Mutations in a minibinder designed against ribosomal protein bS6

The target was the small ribosomal subunit protein bS6 from Alphaproteobacteria.

Target sequence: MNLYETVYIIKQDVRPEELKPIEEKFENLLRLKKSSIEYKENWGLRNLAYKINKNKKGYYYFLVHNSDPDAVLELERNFKINENIIRFLTTKTNKIPKEPTPIMKAKIDKENTDRSTQEVELNEKEAK

Starting binder sequence: GTVEATLDGEPLTLKLDKPYRKADGVVLYAEPDKDDPNNATIELAASEDDVKKGNGAKLSAPIQ

Predicted complex (target, then binder):
Amino acid sequence: MNLYETVYIIKQDVRPEELKPIEEKFENLLRLKKSSIEYKENWGLRNLAYKINKNKKGYYYFLVHNSDPDAVLELERNFKINENIIRFLTTKTNKIPKEPTPIMKAKIDKENTDRSTQEVELNEKEAK
Amino acid sequence: GTVEATLDGEPLTLKLDKPYRKADGVVLYAEPDKDDPNNATIELAASEDDVKKGNGAKLSAPIQ
């Protein structure tokens, strides 16, 4: 087994409620191949600087997984045949991320700022 | 040094600090990590402007 990082991009016109089943399909495929998912991030809807099959945006998913090479081949074969997947990139790595990726860190920092604002607002209401 | 990756199921070798461009507009750029000389960050971006902004998808890979 080797450690891999995979990014895959889902078409923007997939409804948000349909994203989870697509994500679960690929994760279940890895599990059937005896892979383990060590880490994952959802980067959300992001601009594509160039249209891919008429898409201007895509939903970005990031996976770190322990897989045999045949599991990676099967995963990527399934990406190729799925019309909702517009791009994917895999690298072999020797490190599991110990902290969120820069993209996800920026997203988390924004969420923490929003939560801090909500907490202050809630405290003011309670004090009144 | 170089970095190995598979883009859309096709194996490729990326040279450090040199953009790799496909005809469909995708750009890959591998930059050595400052704090780990044996590792690089691969950015998947659609333009060099996205690379300059740091807004591309970033993956980690060992330098060969």
């Amino acid at each position: 087994m080797n450690l891999y990082e995979t990014v895959y991009i889902i078409k923007q016109d997939v409804r948000p409620e349909e994203l989870k089943p697509i994500e679960e399909k690929f994760e279940n495929l890895l599990r059937l191949k005896k892979s383990s998912i060590e880490y994952k991030e959802n980067w959300g809807l992001r601009n594509l600087a160039y249209k891919i099959n008429k898409n201007k945006k895509g939903y970005y998913y990031f996976l770190v997984h322990n897989s045999d090479p045949d599991a990676v081949l099967e995963l990527e074969r399934n990406f190729k045949i799925n019309e909702n997947i517009i791009r994917f990139l895999t690298t072999k790595t020797n490190k599991i991320p110990k902290e969120p990726t820069p993209i996800m860190k920026a997203k988390i920092d924004k969420e923490n700022t929003d939560r801090s604002t909500q907490e202050v607002e809630l405290n003011e209401k309670e004090a009144k | 040094g170089t970095v190995e990756a598979t883009l859309d199921g096709e194996p490729l070798t990326l040279k450090l600090d040199k953009p790799y461009r496909k005809a469909d507009g995708v750009v890959l750029y591998a930059e050595p990590d400052k704090d780990d000389p044996n590792n690089a960050t691969i950015e998947l971006a659609a333009s060099e402007d996205d690379v300059k902004k740091g807004n591309g998808a970033k993956l980690s890979a060992p330098i060969q």

All structures and effects on binding described here were predicted by calculation, and none was measured.

1. The first round put serine in place of Thr6, glutamate in place of Lys18, alanine in place of Val26 and isoleucine in place of Val27. Thr6, on the binder's first strand, lay against target Glu76 and paired its backbone with target Thr90. Val26 rested on target Arg87, and the other two had no stable contact. The variant ranked higher and became the baseline. Ser6 kept the pairing and hydrogen-bonded to Glu76, while Ala26 only grazed the target. The new bond may have helped, although its effect was not isolated.

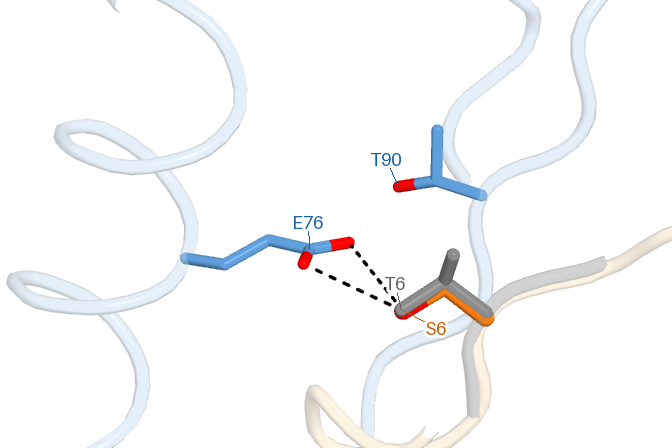
Serine in place of Thr6, with the old side chain gray, the new one orange, and target Glu76 and Thr90 blue. Throughout, dashed lines are the polar contacts of just the one model drawn; the text counts only contacts that most of the models share.

2. Next came phenylalanine in place of Leu7, glutamate in place of Asp36 and leucine in place of Ala57. Leu7 had touched target Arg87 and Leu89, Asp36 had formed a salt bridge with target Lys95, and Ala57 had met target Trp43 and Tyr60. The calculation disfavored this combination. The larger residues kept those partners, but binder Leu28 and Leu44 lost target Leu89, suggesting that added bulk disturbed the neighboring fit.

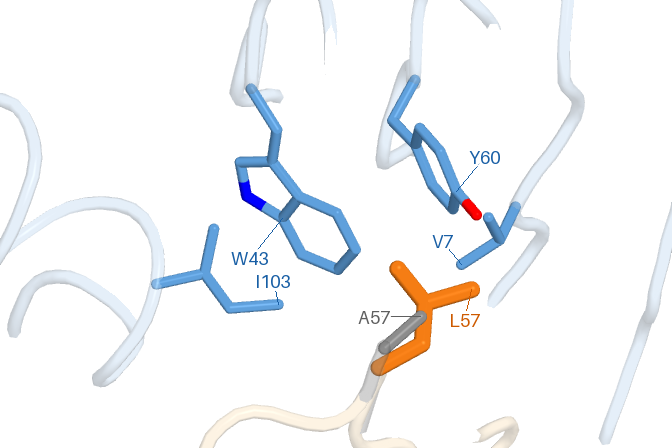
Leucine in place of Ala57, with target Val7, Trp43, Tyr60 and Ile103.

3. This round introduced arginine in place of Asn39, tryptophan in place of Ala45 and tyrosine in place of Leu59. Asn39 had brushed target Asn94 and Lys95, Ala45 had no lasting contact, and Leu59 had covered Glu5, Val7, Leu89 and Thr91 on the target's sheet. The design ranked lower. Tyr59 retained only Val7 and Leu89, and binder Ser60 lost its backbone hydrogen bonds to Glu5 and Thr91. A rigid ring may have fitted this patch poorly.

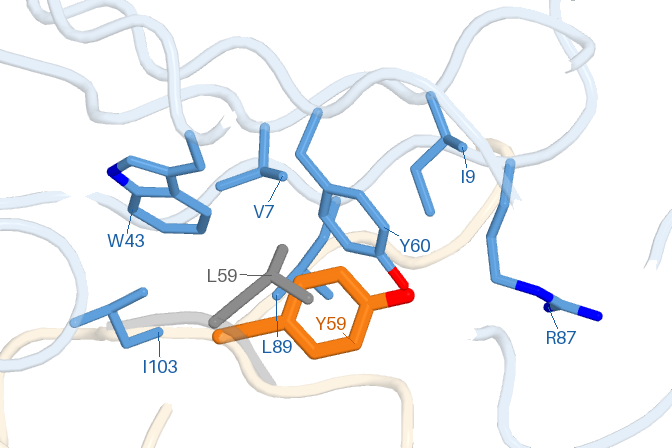
Tyrosine in place of Leu59, with the old binder laid onto the new pose and target residues including Val7 and Leu89.

4. The mutations were valine in place of Ala5, threonine in place of Ser6 and aspartate in place of Ala46. Ala5 had skimmed target Leu89 through Thr91, Ser6 had bonded to target Glu76 and Thr90, and Ala46 had rested on target Ala49. The ranking was essentially unchanged, and the baseline stayed. Val5 settled against Leu89 and Thr91 and Asp46 added target Tyr50, but Thr6 lacked the hydrogen bond to Glu76. Gains and losses may have cancelled.

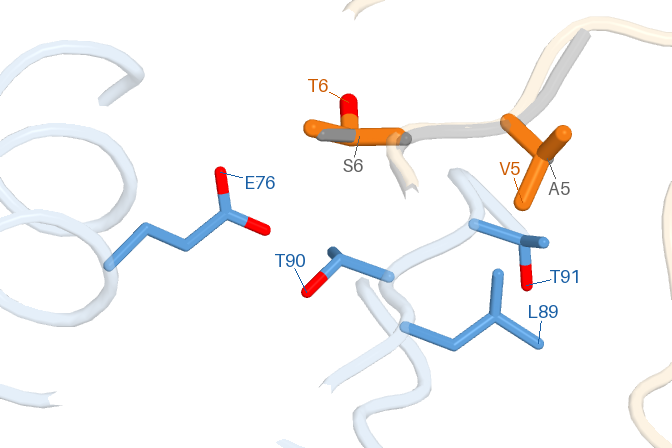
Threonine in place of Ser6 and valine in place of Ala5, with target Glu76, Leu89, Thr90 and Thr91.

5. Aspartate in place of Ala46 was tried again, with histidine in place of Asn39 and valine in place of Pro62. Ala46 had contacted target Ala49, while Asn39 and Pro62 had lightly touched the target stretch from Lys92 to Lys95. The calculation favored this design, which became the baseline. Asp46 kept Ala49, His39 lay against target Asn94 and Lys95, and Val62 met Lys92 with a backbone hydrogen bond. Valine has the amide hydrogen that proline lacks, so extended strand pairing was a plausible contributor.

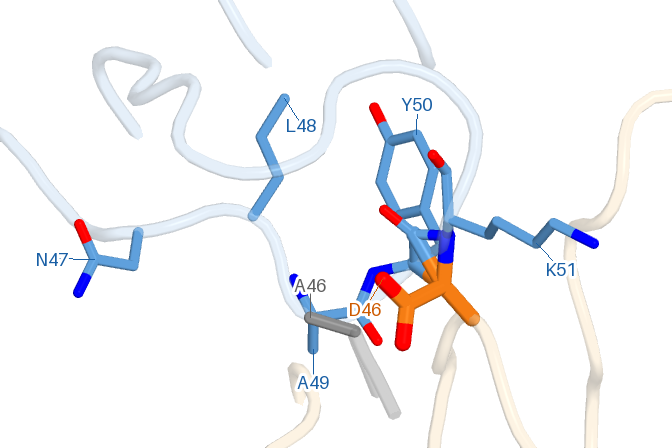
Aspartate in place of Ala46, with target Asn47 through Lys51.

6. The next variant carried glutamine in place of Lys22, tyrosine in place of His39, threonine in place of Ala45 and glycine in place of Ala57. Lys22 had sat near the like charge of target Arg87. His39 had touched target Asn94 and Lys95, Ala45 had grazed target Ala49, and Ala57 had met target Trp43 and Tyr60. It ranked far lower. Tyr39 kept its partners and the charge conflict vanished, but Gly57 gave up most of the aromatic contact. Lost packing and a looser loop may have been responsible.

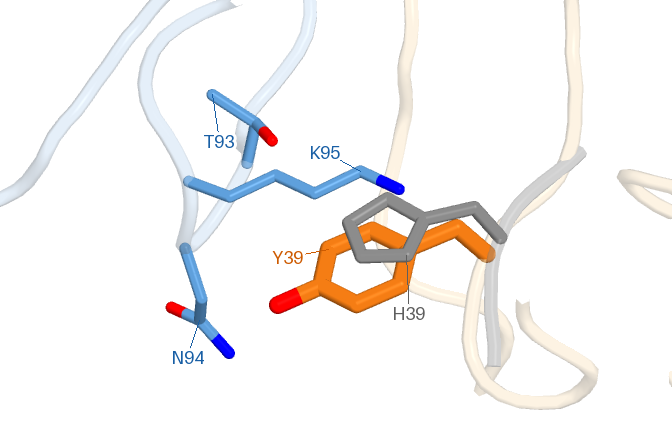
Tyrosine in place of His39, with target Thr93, Asn94 and Lys95.

7. This round put serine in place of Asp24, alanine in place of Asp46 and proline in place of Ser60. Asp24 had formed a salt bridge with target Arg87, Asp46 had touched target Ala49, and the Ser60 backbone had bonded to target Glu5 and Thr91. The result was strongly disfavored. Ser24 and Ala46 hydrogen-bonded to Arg87 and Ala49, respectively, but Pro60 bonded to target Thr93 instead of the former partners, and binder Val62 lost its backbone pairing. Proline probably disrupted the alignment of this strand.

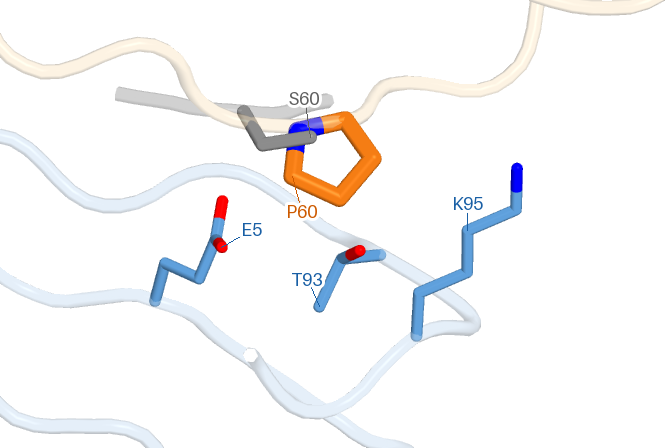
Proline in place of Ser60, with target Glu5, Thr93 and Lys95.

8. Glycine in place of Ala26 came with threonine in place of Leu28 and serine in place of Ala45. The alanines had brushed target Arg87 and Ala49, respectively, and Leu28 had rested on target Leu89. The variant ranked below the baseline. Gly26 gained a backbone hydrogen bond to target Tyr50, but Thr28 and Ser45 had no stable contacts. Reduced hydrophobic surface or a more flexible strand could have outweighed that bond.

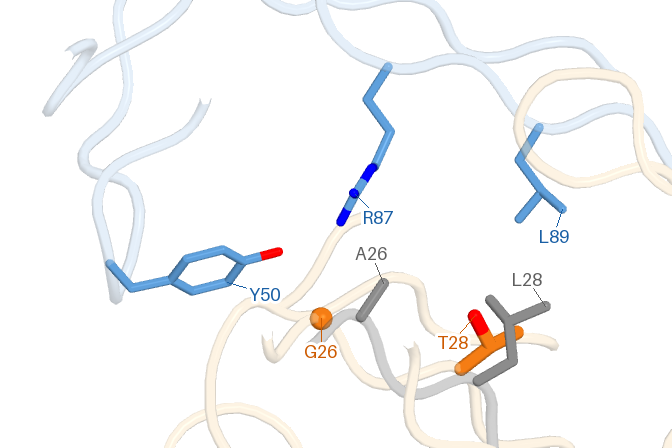
Glycine in place of Ala26 and threonine in place of Leu28, with target Tyr50, Arg87 and Leu89.

9. The binder next received leucine in place of Ala45, aspartate in place of Lys58 and alanine in place of Leu59. Ala45 and Lys58 had skimmed target Ala49 and Trp43, respectively, whereas Leu59 had spanned target Glu5, Val7, Leu89 and Thr91. These mutations were disfavored. Leu45 and Asp58 made little or no contact, and Ala59 reached only Thr91. Its methyl group was probably too short to cover the hydrophobic patch.

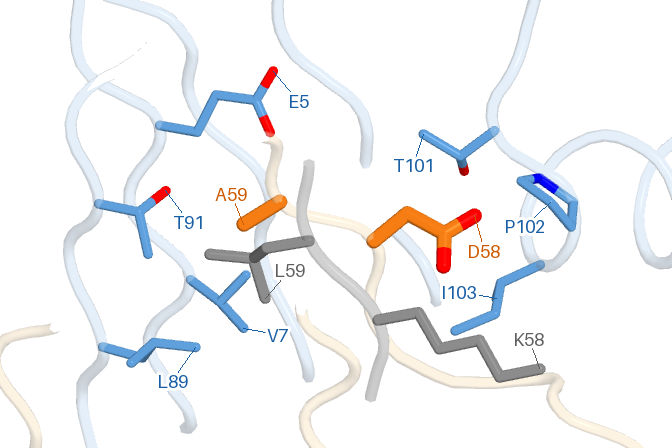
Alanine in place of Leu59 and aspartate in place of Lys58, with target residues including Glu5, Val7, Leu89 and Thr91.

10. This round combined asparagine in place of Ile42, tyrosine in place of Leu44, valine in place of Asp50 and histidine in place of Lys58. Ile42 and Leu44, on the fifth strand, had contacted target Thr91 and Arg87, respectively. Asp50 had grazed target Ala49, and Lys58 target Trp43. The design ranked much lower. It could not be placed reliably on the target, so no new contacts explained the result, though polar groups may have spoiled the strand's aliphatic face.

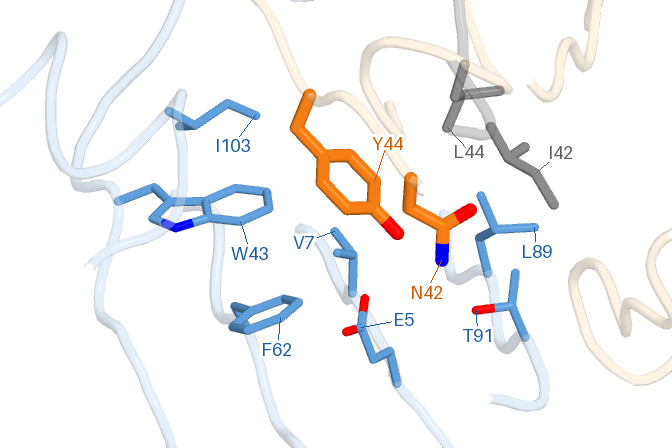
Tyrosine in place of Leu44 and asparagine in place of Ile42, laid onto the earlier design's pose, with target residues including Val7, Leu89 and Thr91.

11. Alanine in place of Gly25 was joined by lysine in place of Leu28 and alanine in place of Asp46. Gly25 had no persistent partner, Leu28 had touched target Leu89, and Asp46 had touched target Ala49. The calculation heavily disfavored the set. Both alanines made only glancing contacts and Lys28 made no steady one, although binder Asp50 gained a salt bridge to target Arg46. As in round 8, a polar residue at position 28 may have suited its surroundings poorly.

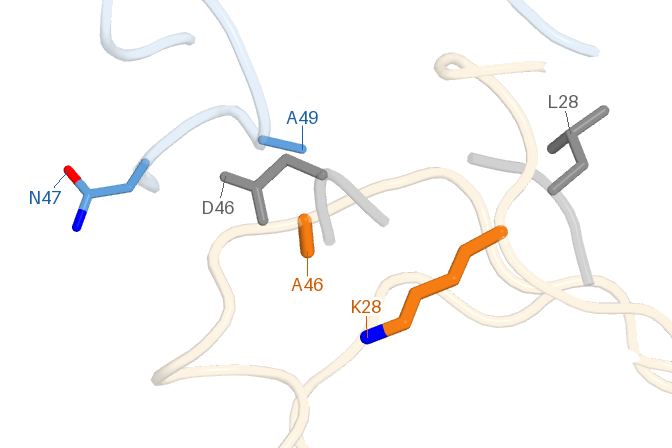
Alanine in place of Asp46 and lysine in place of Leu28, with the old binder laid onto the new pose and target Asn47 and Ala49.

12. The mutations were proline in place of Asp8, serine in place of Ala26, lysine in place of Leu44 and valine in place of Asp50. Asp8 had held target Arg87 through a salt bridge and the backbone of target Phe88 through hydrogen bonds. Leu44 and, faintly, Ala26 had also met Arg87, while Asp50 had brushed target Ala49. The variant ranked far below the baseline, and no dependable binding arrangement emerged. Proline offers neither aspartate's charge nor its amide hydrogen, and Lys44 may have repelled Arg87, but the causes could not be separated.

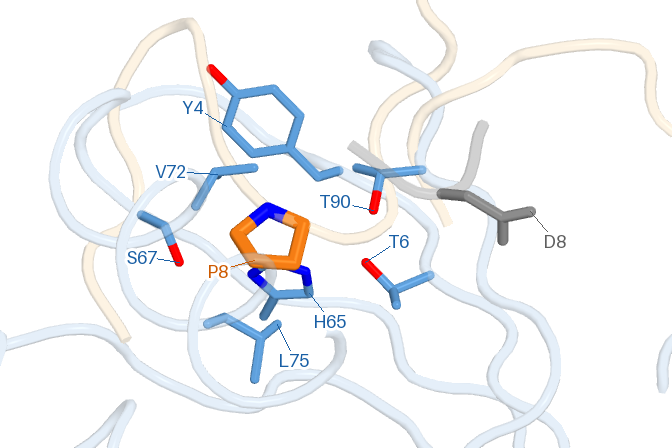
Proline in place of Asp8, laid onto the earlier design's pose, with target residues including Tyr4, Thr6, Leu75 and Thr90.

13. This round put tyrosine in place of His39, arginine in place of Ser60 and proline in place of Val62. His39 had lain against target Asn94 and Lys95. The Ser60 backbone had bonded to target Glu5 and Thr91, and that of Val62 to target Lys92. The design ranked lower. Tyr39 added hydrogen bonds to Asn94 and Arg60 preserved the backbone bonds, but Pro62 lost the pairing with Lys92, which seemed the likeliest cost.

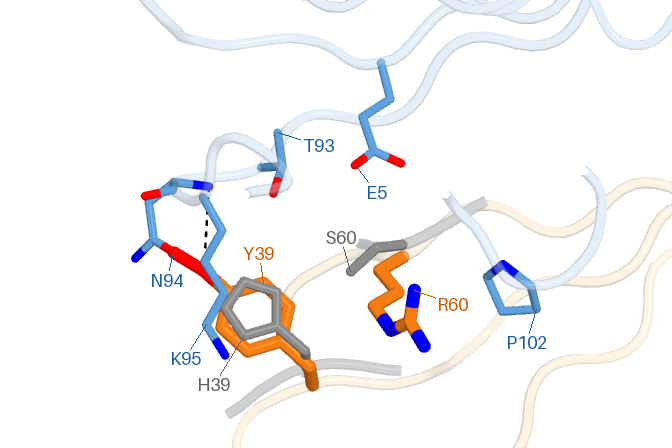
Arginine in place of Ser60 and tyrosine in place of His39, with target Glu5, Thr93, Asn94, Lys95 and Pro102.

14. Tyrosine in place of His39 and proline in place of Val62 recurred, alongside valine in place of Ile42 and methionine in place of Lys58. His39 and Val62 had engaged target Lys92, Asn94 and Lys95 as before, Ile42 had touched target Thr91, and Lys58 had skimmed target Trp43. The calculation disfavored the variant. Tyr39 again bonded to Asn94, the Lys92 pairing again vanished, and Val42 and Met58 made only faint contacts. This supported a role for the pairing, although Tyr39 shared both setbacks.

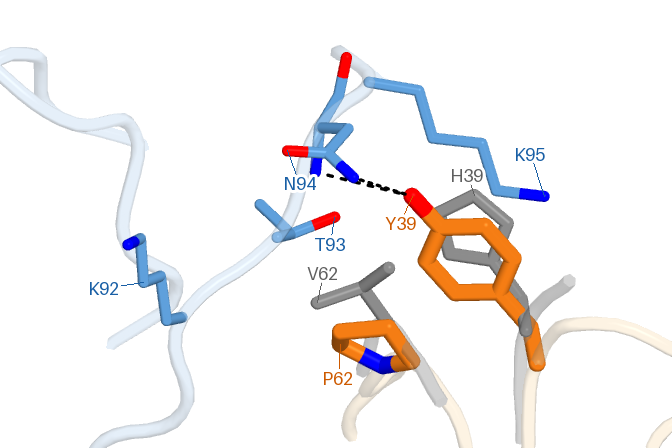
Tyrosine in place of His39 and proline in place of Val62, with target Lys92 through Lys95.

15. Next came leucine in place of Asp8, glycine in place of Ala45, threonine in place of Asp46 and methionine in place of Ala61. Asp8 had bonded to target Arg87 and Phe88, Asp46 and more weakly Ala45 had met target Ala49, and Ala61 had rested on target Thr91. The combination was strongly disfavored, and its position on the target was too uncertain to assign contacts. Together with round 12, this suggested that Asp8 was an anchor, though it was never mutated alone.

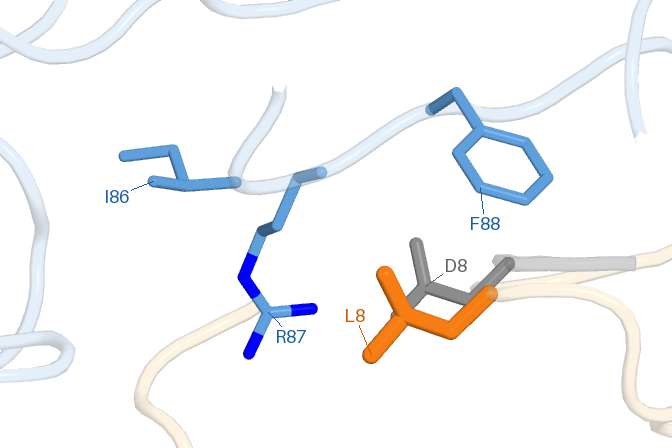
Leucine in place of Asp8, with target Ile86, Arg87 and Phe88.

16. This round introduced leucine in place of Asp24, proline in place of Ala57 and methionine in place of Leu59. Asp24 had formed a salt bridge with target Arg87, Ala57 had met target Trp43 and Tyr60, and Leu59 had covered target Glu5, Val7, Leu89 and Thr91. The design ranked far higher and became the baseline. From its loop, Leu24 nestled among target Val7, Ile9, Arg87, Phe88 and Leu89, and its backbone bonded to target Tyr60. Pro57 touched target Trp43 and Arg46, and Met59 kept all of leucine's partners except Thr91. Binder Glu10 gained a salt bridge to target Lys80, and binder Lys22 left Arg87 for target Tyr50. Binder Leu28 lost Leu89, so that contact appeared dispensable. Burial of Leu24 plausibly drove the gain, but no variant isolated it.

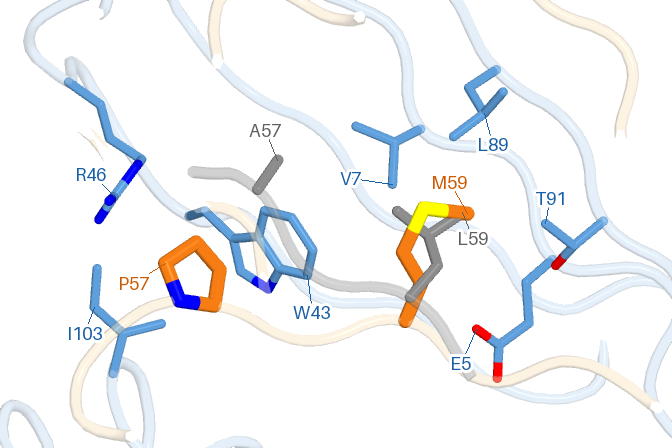
Methionine in place of Leu59 and proline in place of Ala57, with target residues including Glu5, Val7, Trp43, Arg46 and Leu89.

The best design was that of round 16, which also carried the mutations of rounds 1 and 5. It ranked far higher than the starting binder, and its interface was predicted with confidence.

Final binder sequence: GTVEASLDGEPLTLKLDEPYRKALGAILYAEPDKDDPNHATIELADSEDDVKKGNGPKMSAVIQ

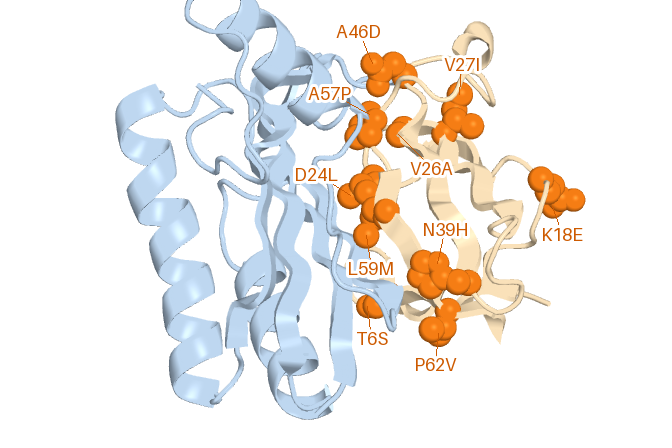
The whole final complex, with the target pale blue, the binder pale orange and the side chains that differ from the start as orange spheres.

Because mutations always came in groups, the preferences of single positions remained inferences. The predictions favored covering the target's hydrophobic sheet around Val7, Ile9 and Leu89 with nonaromatic, nonpolar side chains: leucine at binder positions 7 and 24, and methionine or leucine at 59. Beside this patch, a compact proline or alanine at binder position 57 suited target Trp43. They also favored a rim of polar contacts, with binder Ser6 bonded to target Glu76 and Thr90, binder Asp8 to target Arg87 and Phe88, and the backbones of binder Ser60 and Val62 to target Glu5, Thr91 and Lys92.

The calculation disfavored designs with proline at binder positions 8, 60 or 62, where the backbone formed hydrogen bonds, and those with leucine at 8, alanine or tyrosine at 59, glycine or leucine at 57, or tyrosine at 39. Designs with polar replacements for binder Leu28, Ile42 or Leu44 also ranked lower, so the predictions favored keeping these positions aliphatic.